# Fitting a nanobody to a mixed protein surface

How does a binder cover greasy side chains without stranding the charges beside them? That is the problem posed by this site on a dinitrogenase iron-molybdenum cofactor biosynthesis domain-containing protein from Spirochaetota. Mostly loops, it sets tryptophan, proline, valine and phenylalanine among arginines and acids. Burying the former releases water favorably, while burying the latter is costly without a polar partner.

Target sequence: MKTAITIWNGRVAPVFDVARQCLLIENESRLEVPIPDGSAAFKASFFGDHSVSRVLCGAISREYENALVVSGIEVISFIAGPLEQVLDAWRAGNLVQAHFSMPGCGCRRRRCRNRGQGHSLNR

Starting nanobody: QVQLQESGGGLVQTGGSLRLSCKASGRTSNLYMVAWSRQAPGKQREFVASIFWGDGSTYYSGSVKGRFTVSRDNAKETVYLQMNDLKPEDSAVYYCAAIVIPPGSSDGGYNTYWGRGTQVTVSS

Structure prediction before any mutation:
Amino acid sequence: MKTAITIWNGRVAPVFDVARQCLLIENESRLEVPIPDGSAAFKASFFGDHSVSRVLCGAISREYENALVVSGIEVISFIAGPLEQVLDAWRAGNLVQAHFSMPGCGCRRRRCRNRGQGHSLNR
Amino acid sequence: QVQLQESGGGLVQTGGSLRLSCKASGRTSNLYMVAWSRQAPGKQREFVASIFWGDGSTYYSGSVKGRFTVSRDNAKETVYLQMNDLKPEDSAVYYCAAIVIPPGSSDGGYNTYWGRGTQVTVSS
């Protein structure tokens, strides 16, 4: 199972729709690749071509989210924070607890959602 | 650290217009981007529009492109979302977020600050 995370400057990219880089993660392997510019369908095809089954990202429009989901890719969105901390929390099943979800998202069974995401960075 | 205050929400008729404001206060130097998102009842939050602080470039989701305009007033440290031709499906709580690059960050990272939201209701 391969996971992509949209990144910018060592952190989750703030907006998926305009993100230019992602990290591809499978087991212990990690590869940083550029995300091509293009339509929602084109970007979903890009992730499918890399055998990605899951995307972790920041803010995402309905259009882009739908294109990924229709392509069989699970989307965990509205995540912010330092890349390594987000990945650690996600692997441990603690993403919601770790304050990486943006405020105001519905915090139900989705582990990518949390309140007060930005507060932990500026104590 | 940055505090955000949204305002300008309210009740408006279909076809009407509304302007939201997002006022940033505190340490607003190194502001990189302001983004608007929204969440309707029973739906997931979705990205709406953003403006980059440096060059003023903007980006809009497909559902609002051509109807919404994001702009800024640097002197007031305020970002606006002008919403025209409003439809019932635009009814939601609207949130702004500020992305700030902290001074002295060795990893080149950023901080994200969120407002509490403002309700927009579009009646038939």
């Amino acid at each position: 199972m391969k996971t992509a995370i949209t990144i910018w400057n060592g952190r989750v990219a703030p907006v998926f729709d305009v993100a230019r880089q992602c990290l591809l993660i499978e087991n212990e392997s990690r590869l940083e690749v550029p995300i091509p510019d293009g339509s929602a369908a084109f970007k979903a095809s890009f992730f499918g071509d890399h055998s990605v089954s899951r995307v972790l990202c920041g803010a995402i429009s309905r259009e882009y989210e739908n294109a990924l989901v229709v392509s069989g890719i699970e989307v965990i969105s509205f995540i912010a924070g330092p890349l390594e901390q987000v990945l650690d929390a996600w692997r441990a099943g603690n993403l919601v607890q770790a304050h990486f979800s943006m405020p105001g998202c519905g915090c139900r069974r989705r582990r990518c959602r949390n309140r007060g995401q930005g507060h932990s960075l500026n104590r | 650290q940055v505090q955000l205050q949204e305002s300008g929400g309210g009740l408006v008729q279909t076809g009407g217009s509304l302007r939201l404001s997002c006022k940033a206060s505190g340490r607003t130097s190194n502001l990189y981007m302001v983004a608007w998102s929204r969440q309707a009842p029973g739906k997931q939050r979705e990205f709406v529009a953003s403006i980059f602080w440096g060059d003023g470039s903007t980006y809009y989701s497909g559902s609002v492109k051509g109807r919404f305009t994001v702009s800024r007033d640097n002197a007031k440290e305020t970002v606006y979302l002008q919403m025209n031709d409003l439809k019932p499906e635009d009814s939601a709580v609207y949130y702004c977020a500020a992305i700030v690059i902290p001074p002295g960050s060795s990893d080149g990272g950023y901080n994200t600050y969120w407002g509490r939201g403002t309700q927009v209701t579009v009646s038939s």

All structures and binding effects here are computed, not measured. Numbering runs sequentially along each chain and follows no antibody scheme. Substitutions are always in the binder, and each candidate is made from and compared with the current lead, initially the starting design.

The nanobody begins by using its framework as well as its CDR loops. Its F47 lies against target V15 and A59 through S61, its E46 forms a salt bridge with target R62, and its CDR3 reaches target W8, R11 and P14.

## 1. N111Y

What happens when N111Y puts an aromatic ring into CDR3?

Result: The predicted effect is strongly negative. Binder N111 has no lasting contact with the target, yet with tyrosine the model cannot place the nanobody reliably. Contacts do not explain this; the asparagine may help shape the loop.

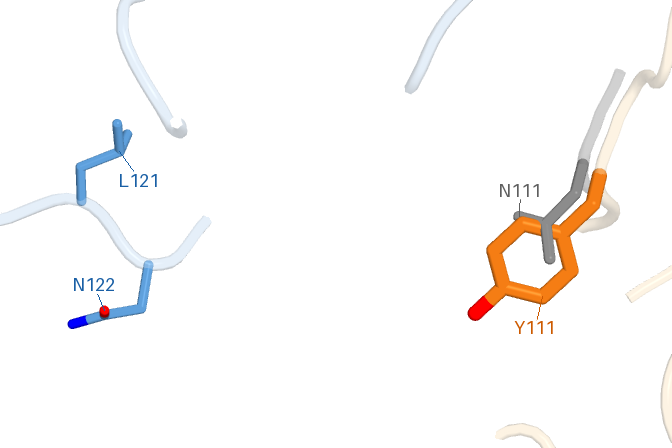
N111Y near target L121 and N122, with the old side chain gray, the new one orange and target residues blue. Each close-up shows one of several predicted models, with close polar atoms joined by dashes; the text goes by what most predictions agree on, which may be fewer bonds.

## 2. G54R and N111D

How about two new charges, from G54R in CDR2 and N111D in CDR3?

Result: This candidate comes out far behind in the prediction. Neither original residue holds the target steadily, and the variant has no dependable binding arrangement. Aspartate keeps asparagine's shape while arginine removes glycine's flexibility, but their effects cannot be separated.

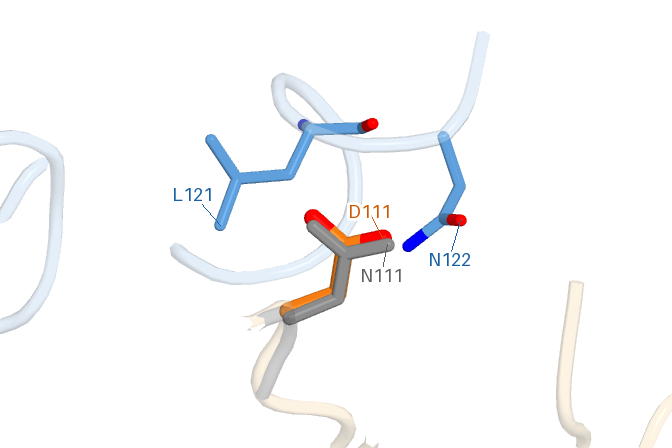
N111D, superimposed, near target L121 and N122.

## 3. Y59W

Does Y59W, a larger ring in CDR2, suit the site?

Result: The candidate is less likely to bind, by the model. Tyrosine rests against target D17 and V18, whereas tryptophan keeps only V18. Binder Y95 also loses contact with target G104. The broader ring may fit this partly polar edge less well.

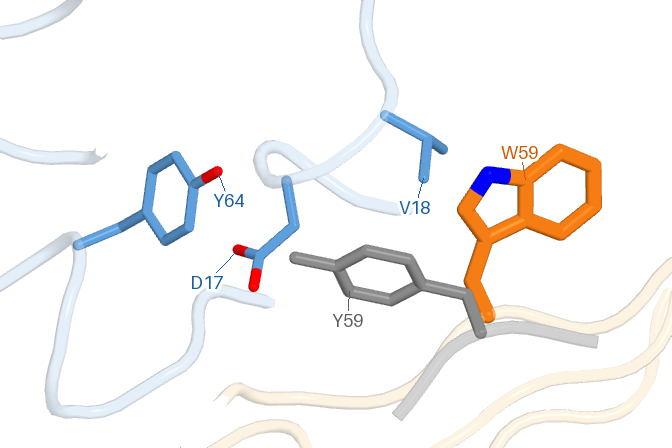
Y59W beside target D17, V18 and Y64.

## 4. G109R and N111G

What if G109R and N111G move a glycine along CDR3 and add a charge?

Result: The prediction puts the pair far behind. Binder G109 grazes target N9 and R11, N111 has no stable partner, and the variant finds no convincing placement. Repulsion from target R11 or an altered loop shape could be responsible.

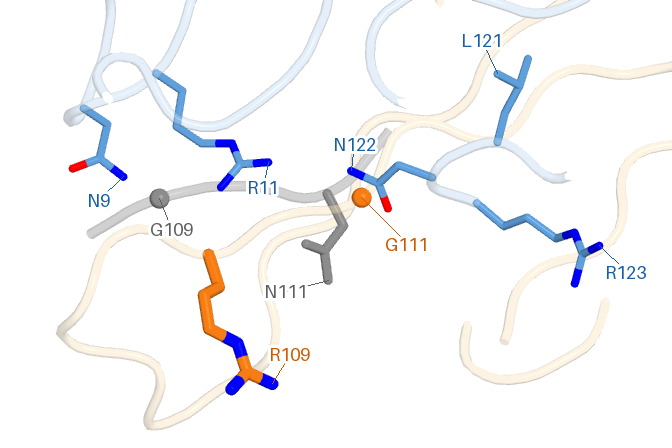
G109R and N111G with target N9, R11 and L121 through R123.

## 5. Y110E and N111F

Can CDR3 trade one ring for another, through Y110E and N111F?

Result: A large negative effect is predicted. Binder Y110 packs against target W8, R11 and P14 and hydrogen-bonds to R11 and the V12 backbone. Although glutamate could in principle pair with arginine, the variant's position becomes uncertain, and either substitution may be the cause.

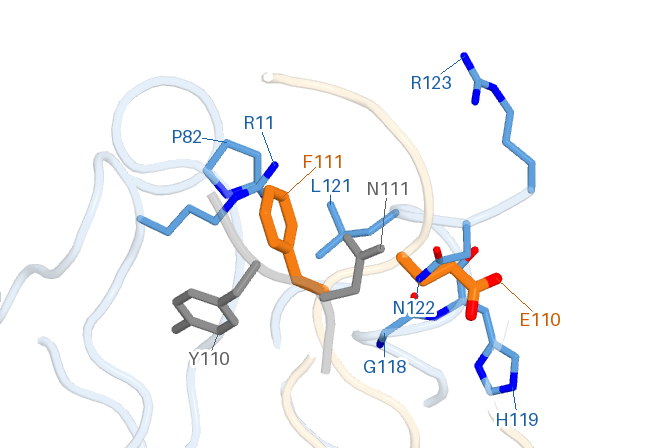
Y110E and N111F, superimposed, with target R11, P82 and nearby C-terminal residues.

## 6. F52L and N111E

What follows from F52L in CDR2 together with N111E in CDR3?

Result: Binding becomes less likely, by the model. Binder F52 only brushes target V18, and leucine gives up even that. Glutamate at 111, like asparagine, finds no steady partner. So small a change in contacts does little to explain the decline.

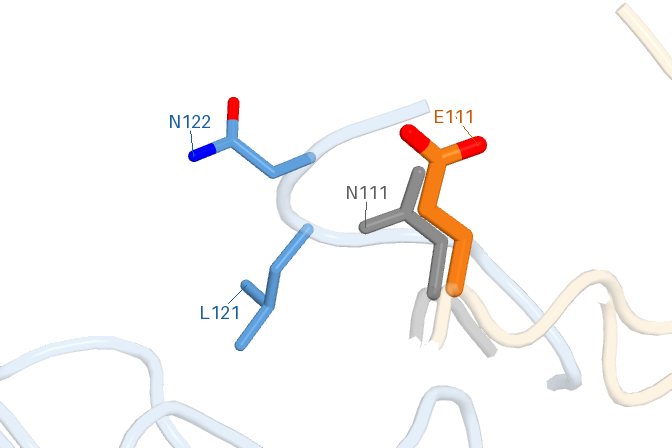
N111E near target L121 and N122.

## 7. Y110L

Can leucine stand in for the CDR3 tyrosine, as Y110L?

Result: It comes out far behind in the prediction. The tyrosine's contacts around target W8, R11 and P14 give way to an unresolved binding arrangement. This substitution stands alone, so hydrophobic character by itself appears insufficient here.

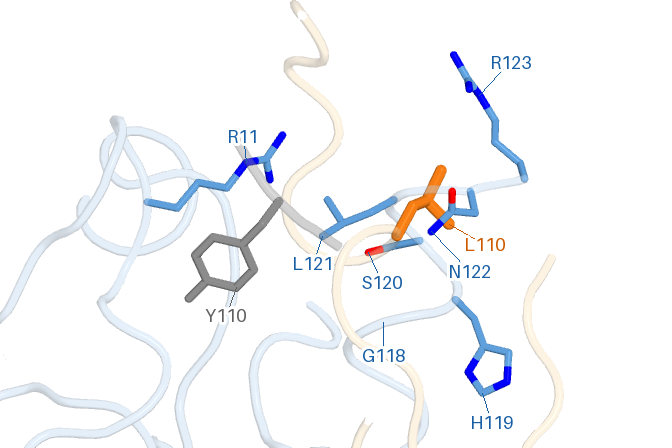
Y110L, superimposed, with target R11 and G118 through R123.

## 8. D107E and N111H

Does CDR3 accept the fairly conservative pair D107E and N111H?

Result: By the model, this candidate is much less likely to bind. Binder D107 hardly reaches target N9 and N111 makes no regular contact, yet the variant cannot be docked with confidence. Every candidate altering 111 so far has declined, which suggests a role that contacts miss.

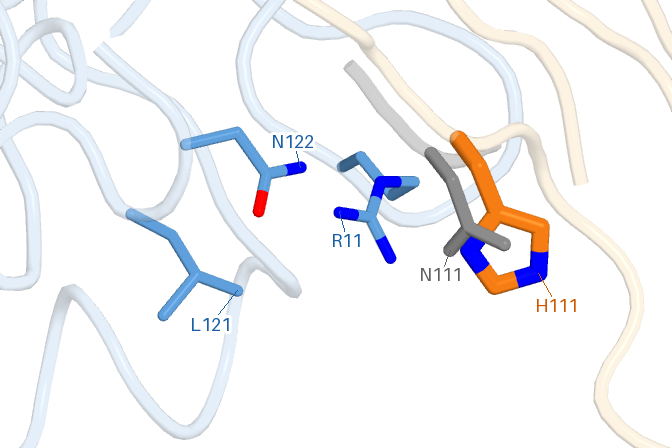
N111H near target R11, L121 and N122.

## 9. I101M

What does I101M, replacing a branched CDR3 side chain with a flexible one, do?

Result: The predicted effect is essentially neutral. Both residues lie against target W8, whose ring seems to accept either nonpolar partner. Binder Y95 loses its contact with target G104 at no evident cost. The starting design remains the current lead.

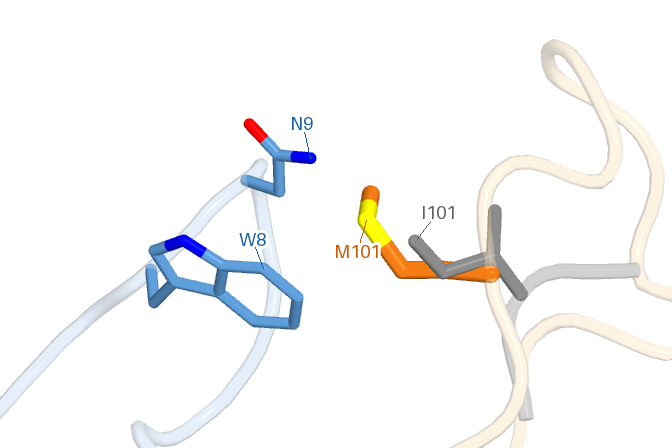
I101M beside target W8 and N9.

## 10. G104D and Y110Q

How does a more polar CDR3, with G104D and Y110Q, fare?

Result: The predicted effect is positive, and both substitutions enter the current lead. Binder 104 has no steady contact before or after, and Q110 merely skims target R11, giving up the tyrosine's network. But the nanobody shifts: its N111 now packs against and hydrogen-bonds to target R11, and its I99 reaches target W8, while its Y95 leaves target G104.

The new arrangement plausibly repays the lost contacts, though neither substitution can be credited alone. Tyrosine at 110 is evidently replaceable in this combination.

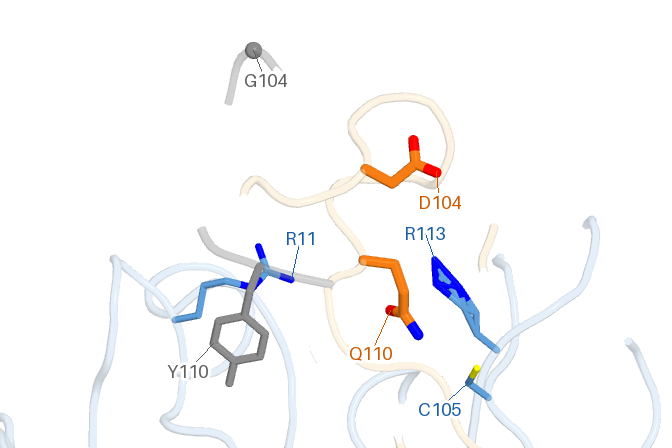
Y110Q and G104D, superimposed, with target R11, C105 and R113.

## 11. N111L

In this new setting, what does N111L, a nonpolar CDR3 residue of similar size, do?

Result: The candidate falls far behind in the prediction. Leucine still touches target R11 but cannot make asparagine's side-chain hydrogen bond. The nanobody moves, losing the salt bridge from its E46 to target R62 and the contact from its I99 to target W8. The polar amide probably helps hold the whole arrangement in register.

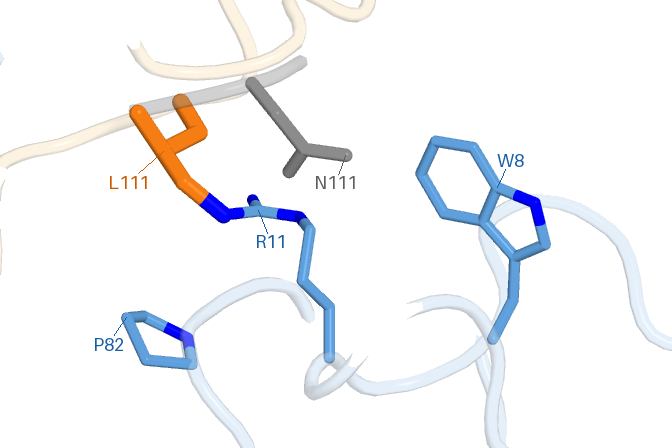
N111L with target W8, R11 and P82.

## 12. A35G and D107V

What about A35G in CDR1, combined with D107V in CDR3?

Result: The predicted effect is heavily negative. Binder A35 lightly touches target V15, D107 has no lasting contact, and the variant lacks a trustworthy placement. Glycine may loosen the strand, or valine may disturb the loop; the pair leaves this open.

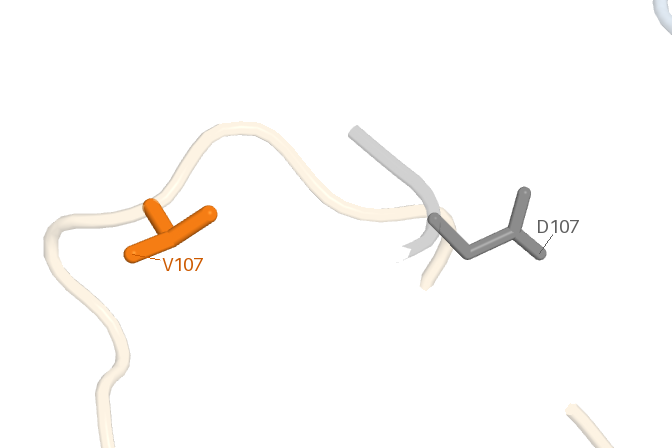
D107V, superimposed, with no target residue close enough to be drawn.

## 13. A35Y

Is there room in CDR1 for the much larger side chain of A35Y?

Result: The candidate comes out far ahead in the prediction and becomes the current lead. Where alanine scarcely reaches target V15, tyrosine packs against both V15 and A59, probably filling a hydrophobic gap.

This apparently outweighs three losses: binder F47's contact with target D17, binder Y59's hydrogen bond to target Y64, and binder G62's backbone hydrogen bond to target E63.

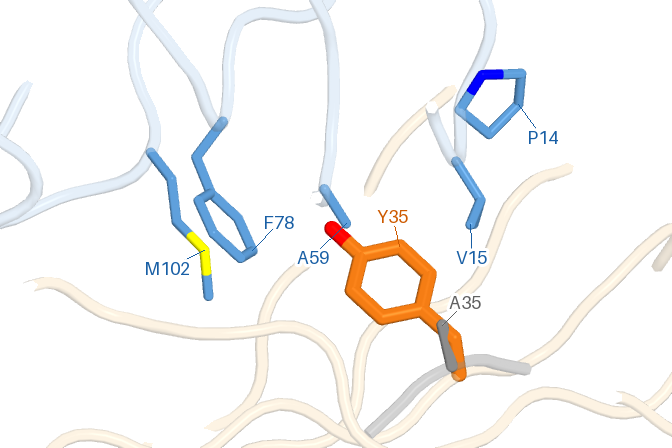
A35Y among target P14, V15, A59, F78 and M102.

## 14. Y32Q and Y35F

What happens when Y32Q and Y35F replace two CDR1 tyrosines?

Result: The model rates binding as less likely. Phenylalanine keeps the contacts with target V15 and A59, but glutamine makes only glancing contact with target W8, which Y32 packs against. The nanobody shifts, regaining the three contacts just lost while its M33 leaves target V15. The missing ring at 32 or the missing hydroxyl at 35 could account for the decline.

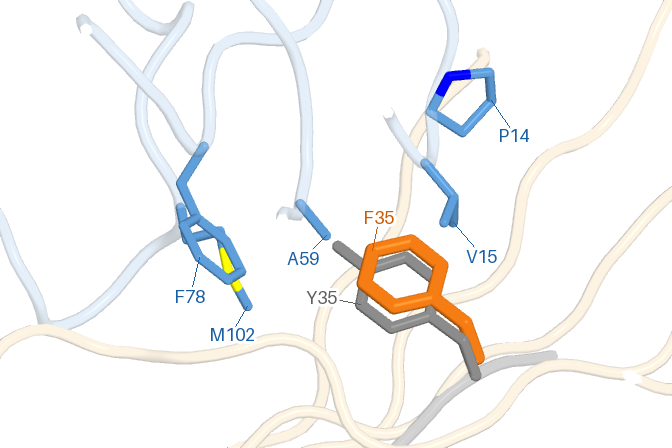
Y35F among target P14, V15, A59, F78 and M102.

## 15. Y35L and I99R

How do Y35L in CDR1 and I99R in CDR3 work together?

Result: The pair lands far behind in the prediction. Binder Y35 covers target V15 and A59, and binder I99 covers target W8 and P14; the variant has no credible binding arrangement. Shrinking one residue and charging the other plausibly spoils this nonpolar patch, in unknown shares.

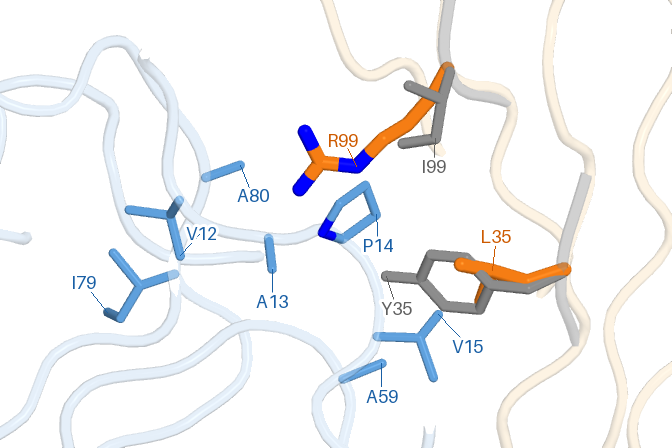
I99R and Y35L, superimposed, with target V12 through V15, A59, I79 and A80.

## 16. Y32Q and Y59D

What if Y32Q in CDR1 is paired with Y59D in CDR2?

Result: A negative effect is predicted. Binder Q32 again barely meets target W8, and D59 keeps target V18 but loses D17, perhaps through like-charge repulsion. Binder I99 leaves target W8, and binder G109 and N111 lose their hydrogen bonds to target R11.

New contacts, from binder Y35, F52 and G62 to target F78, W8 and E63 respectively, do not compensate. Both Y32Q candidates decline, which casts suspicion on that substitution without isolating it.

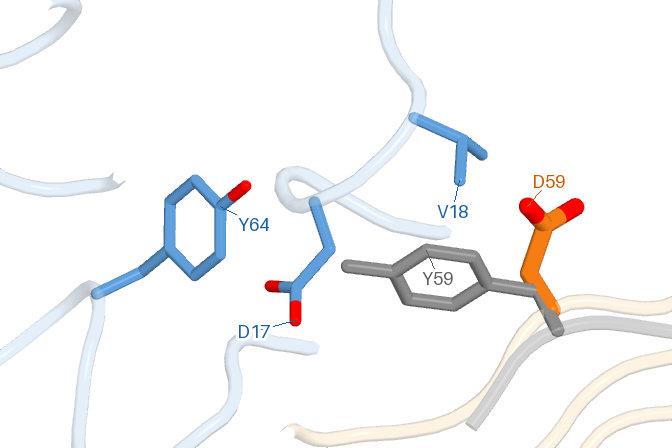
Y59D beside target D17, V18 and Y64.

## 17. Y35A and N111F

Can a ring move from CDR1 to CDR3, by Y35A and N111F?

Result: This candidate is far less likely to bind, by the model, and cannot be positioned reliably. It removes the ring against target V15 and A59 and the amide that bonds to target R11. Earlier single substitutions support both features, so both losses probably matter.

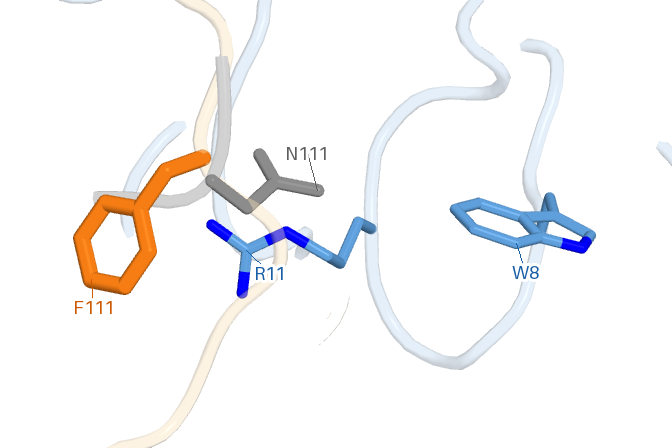
N111F, superimposed, with target W8 and R11.

## 18. Y32R and G109Y

What comes of Y32R in CDR1 alongside G109Y in CDR3?

Result: The predicted effect is sharply negative. In the current lead, binder Y32 rests on target W8 and the G109 backbone hydrogen-bonds to target R11; the variant settles nowhere with confidence. Arginine can stack on tryptophan, but it may fit poorly here, or tyrosine may distort the turn that glycine allows.

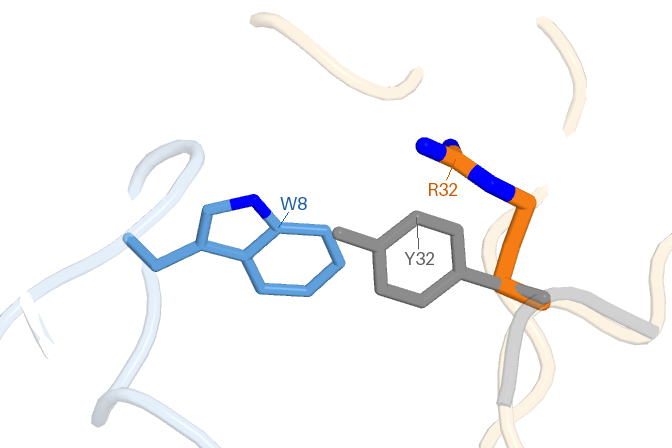
Y32R, superimposed, beside target W8.

## What this target wants

The best design is candidate 13, carrying A35Y, G104D and Y110Q. It comes out far ahead of the start in the prediction, with a confidently modelled interface.

Final nanobody: QVQLQESGGGLVQTGGSLRLSCKASGRTSNLYMVYWSRQAPGKQREFVASIFWGDGSTYYSGSVKGRFTVSRDNAKETVYLQMNDLKPEDSAVYYCAAIVIPPDSSDGGQNTYWGRGTQVTVSS

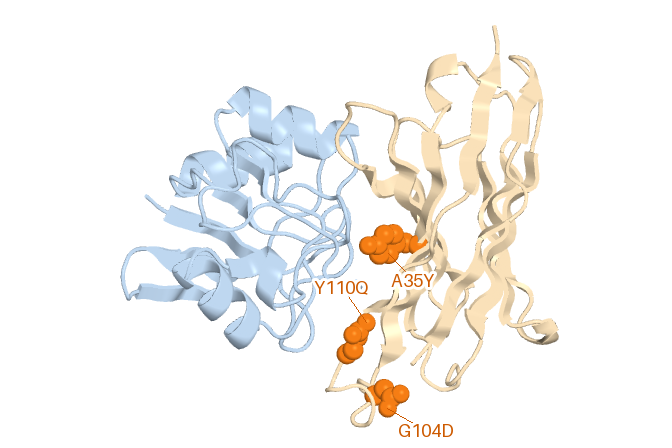
The final complex, with the target pale blue, the binder pale orange and side chains differing from the start as orange spheres.

The predictions favor filling the nonpolar patch at target V15 and A59 with tyrosine at binder 35, the clearest single gain. Around target W8 and P14, they favor nonpolar partners at binder 99 and 101, with isoleucine or methionine serving at 101, and less certainly a ring at 32. Beside target D17 and V18, tyrosine at binder 59 is preferred to tryptophan.

Target R11 appears to want hydrogen bonds, supplied by binder N111 and the G109 backbone, in a loop carrying D104 and Q110 together. The framework completes the modelled interface, though no candidate tests it: binder F47 packs on target V15 and bonds backbone to backbone with I60, binder E46 pairs with target R62, and binder R45 and W114 cover the region around target M102 and P103.

The predictions argue against replacing binder N111, shrinking Y35, or using leucine at 110. With weaker evidence, from paired substitutions, they also discourage a charge at binder 99 and bulk at 109.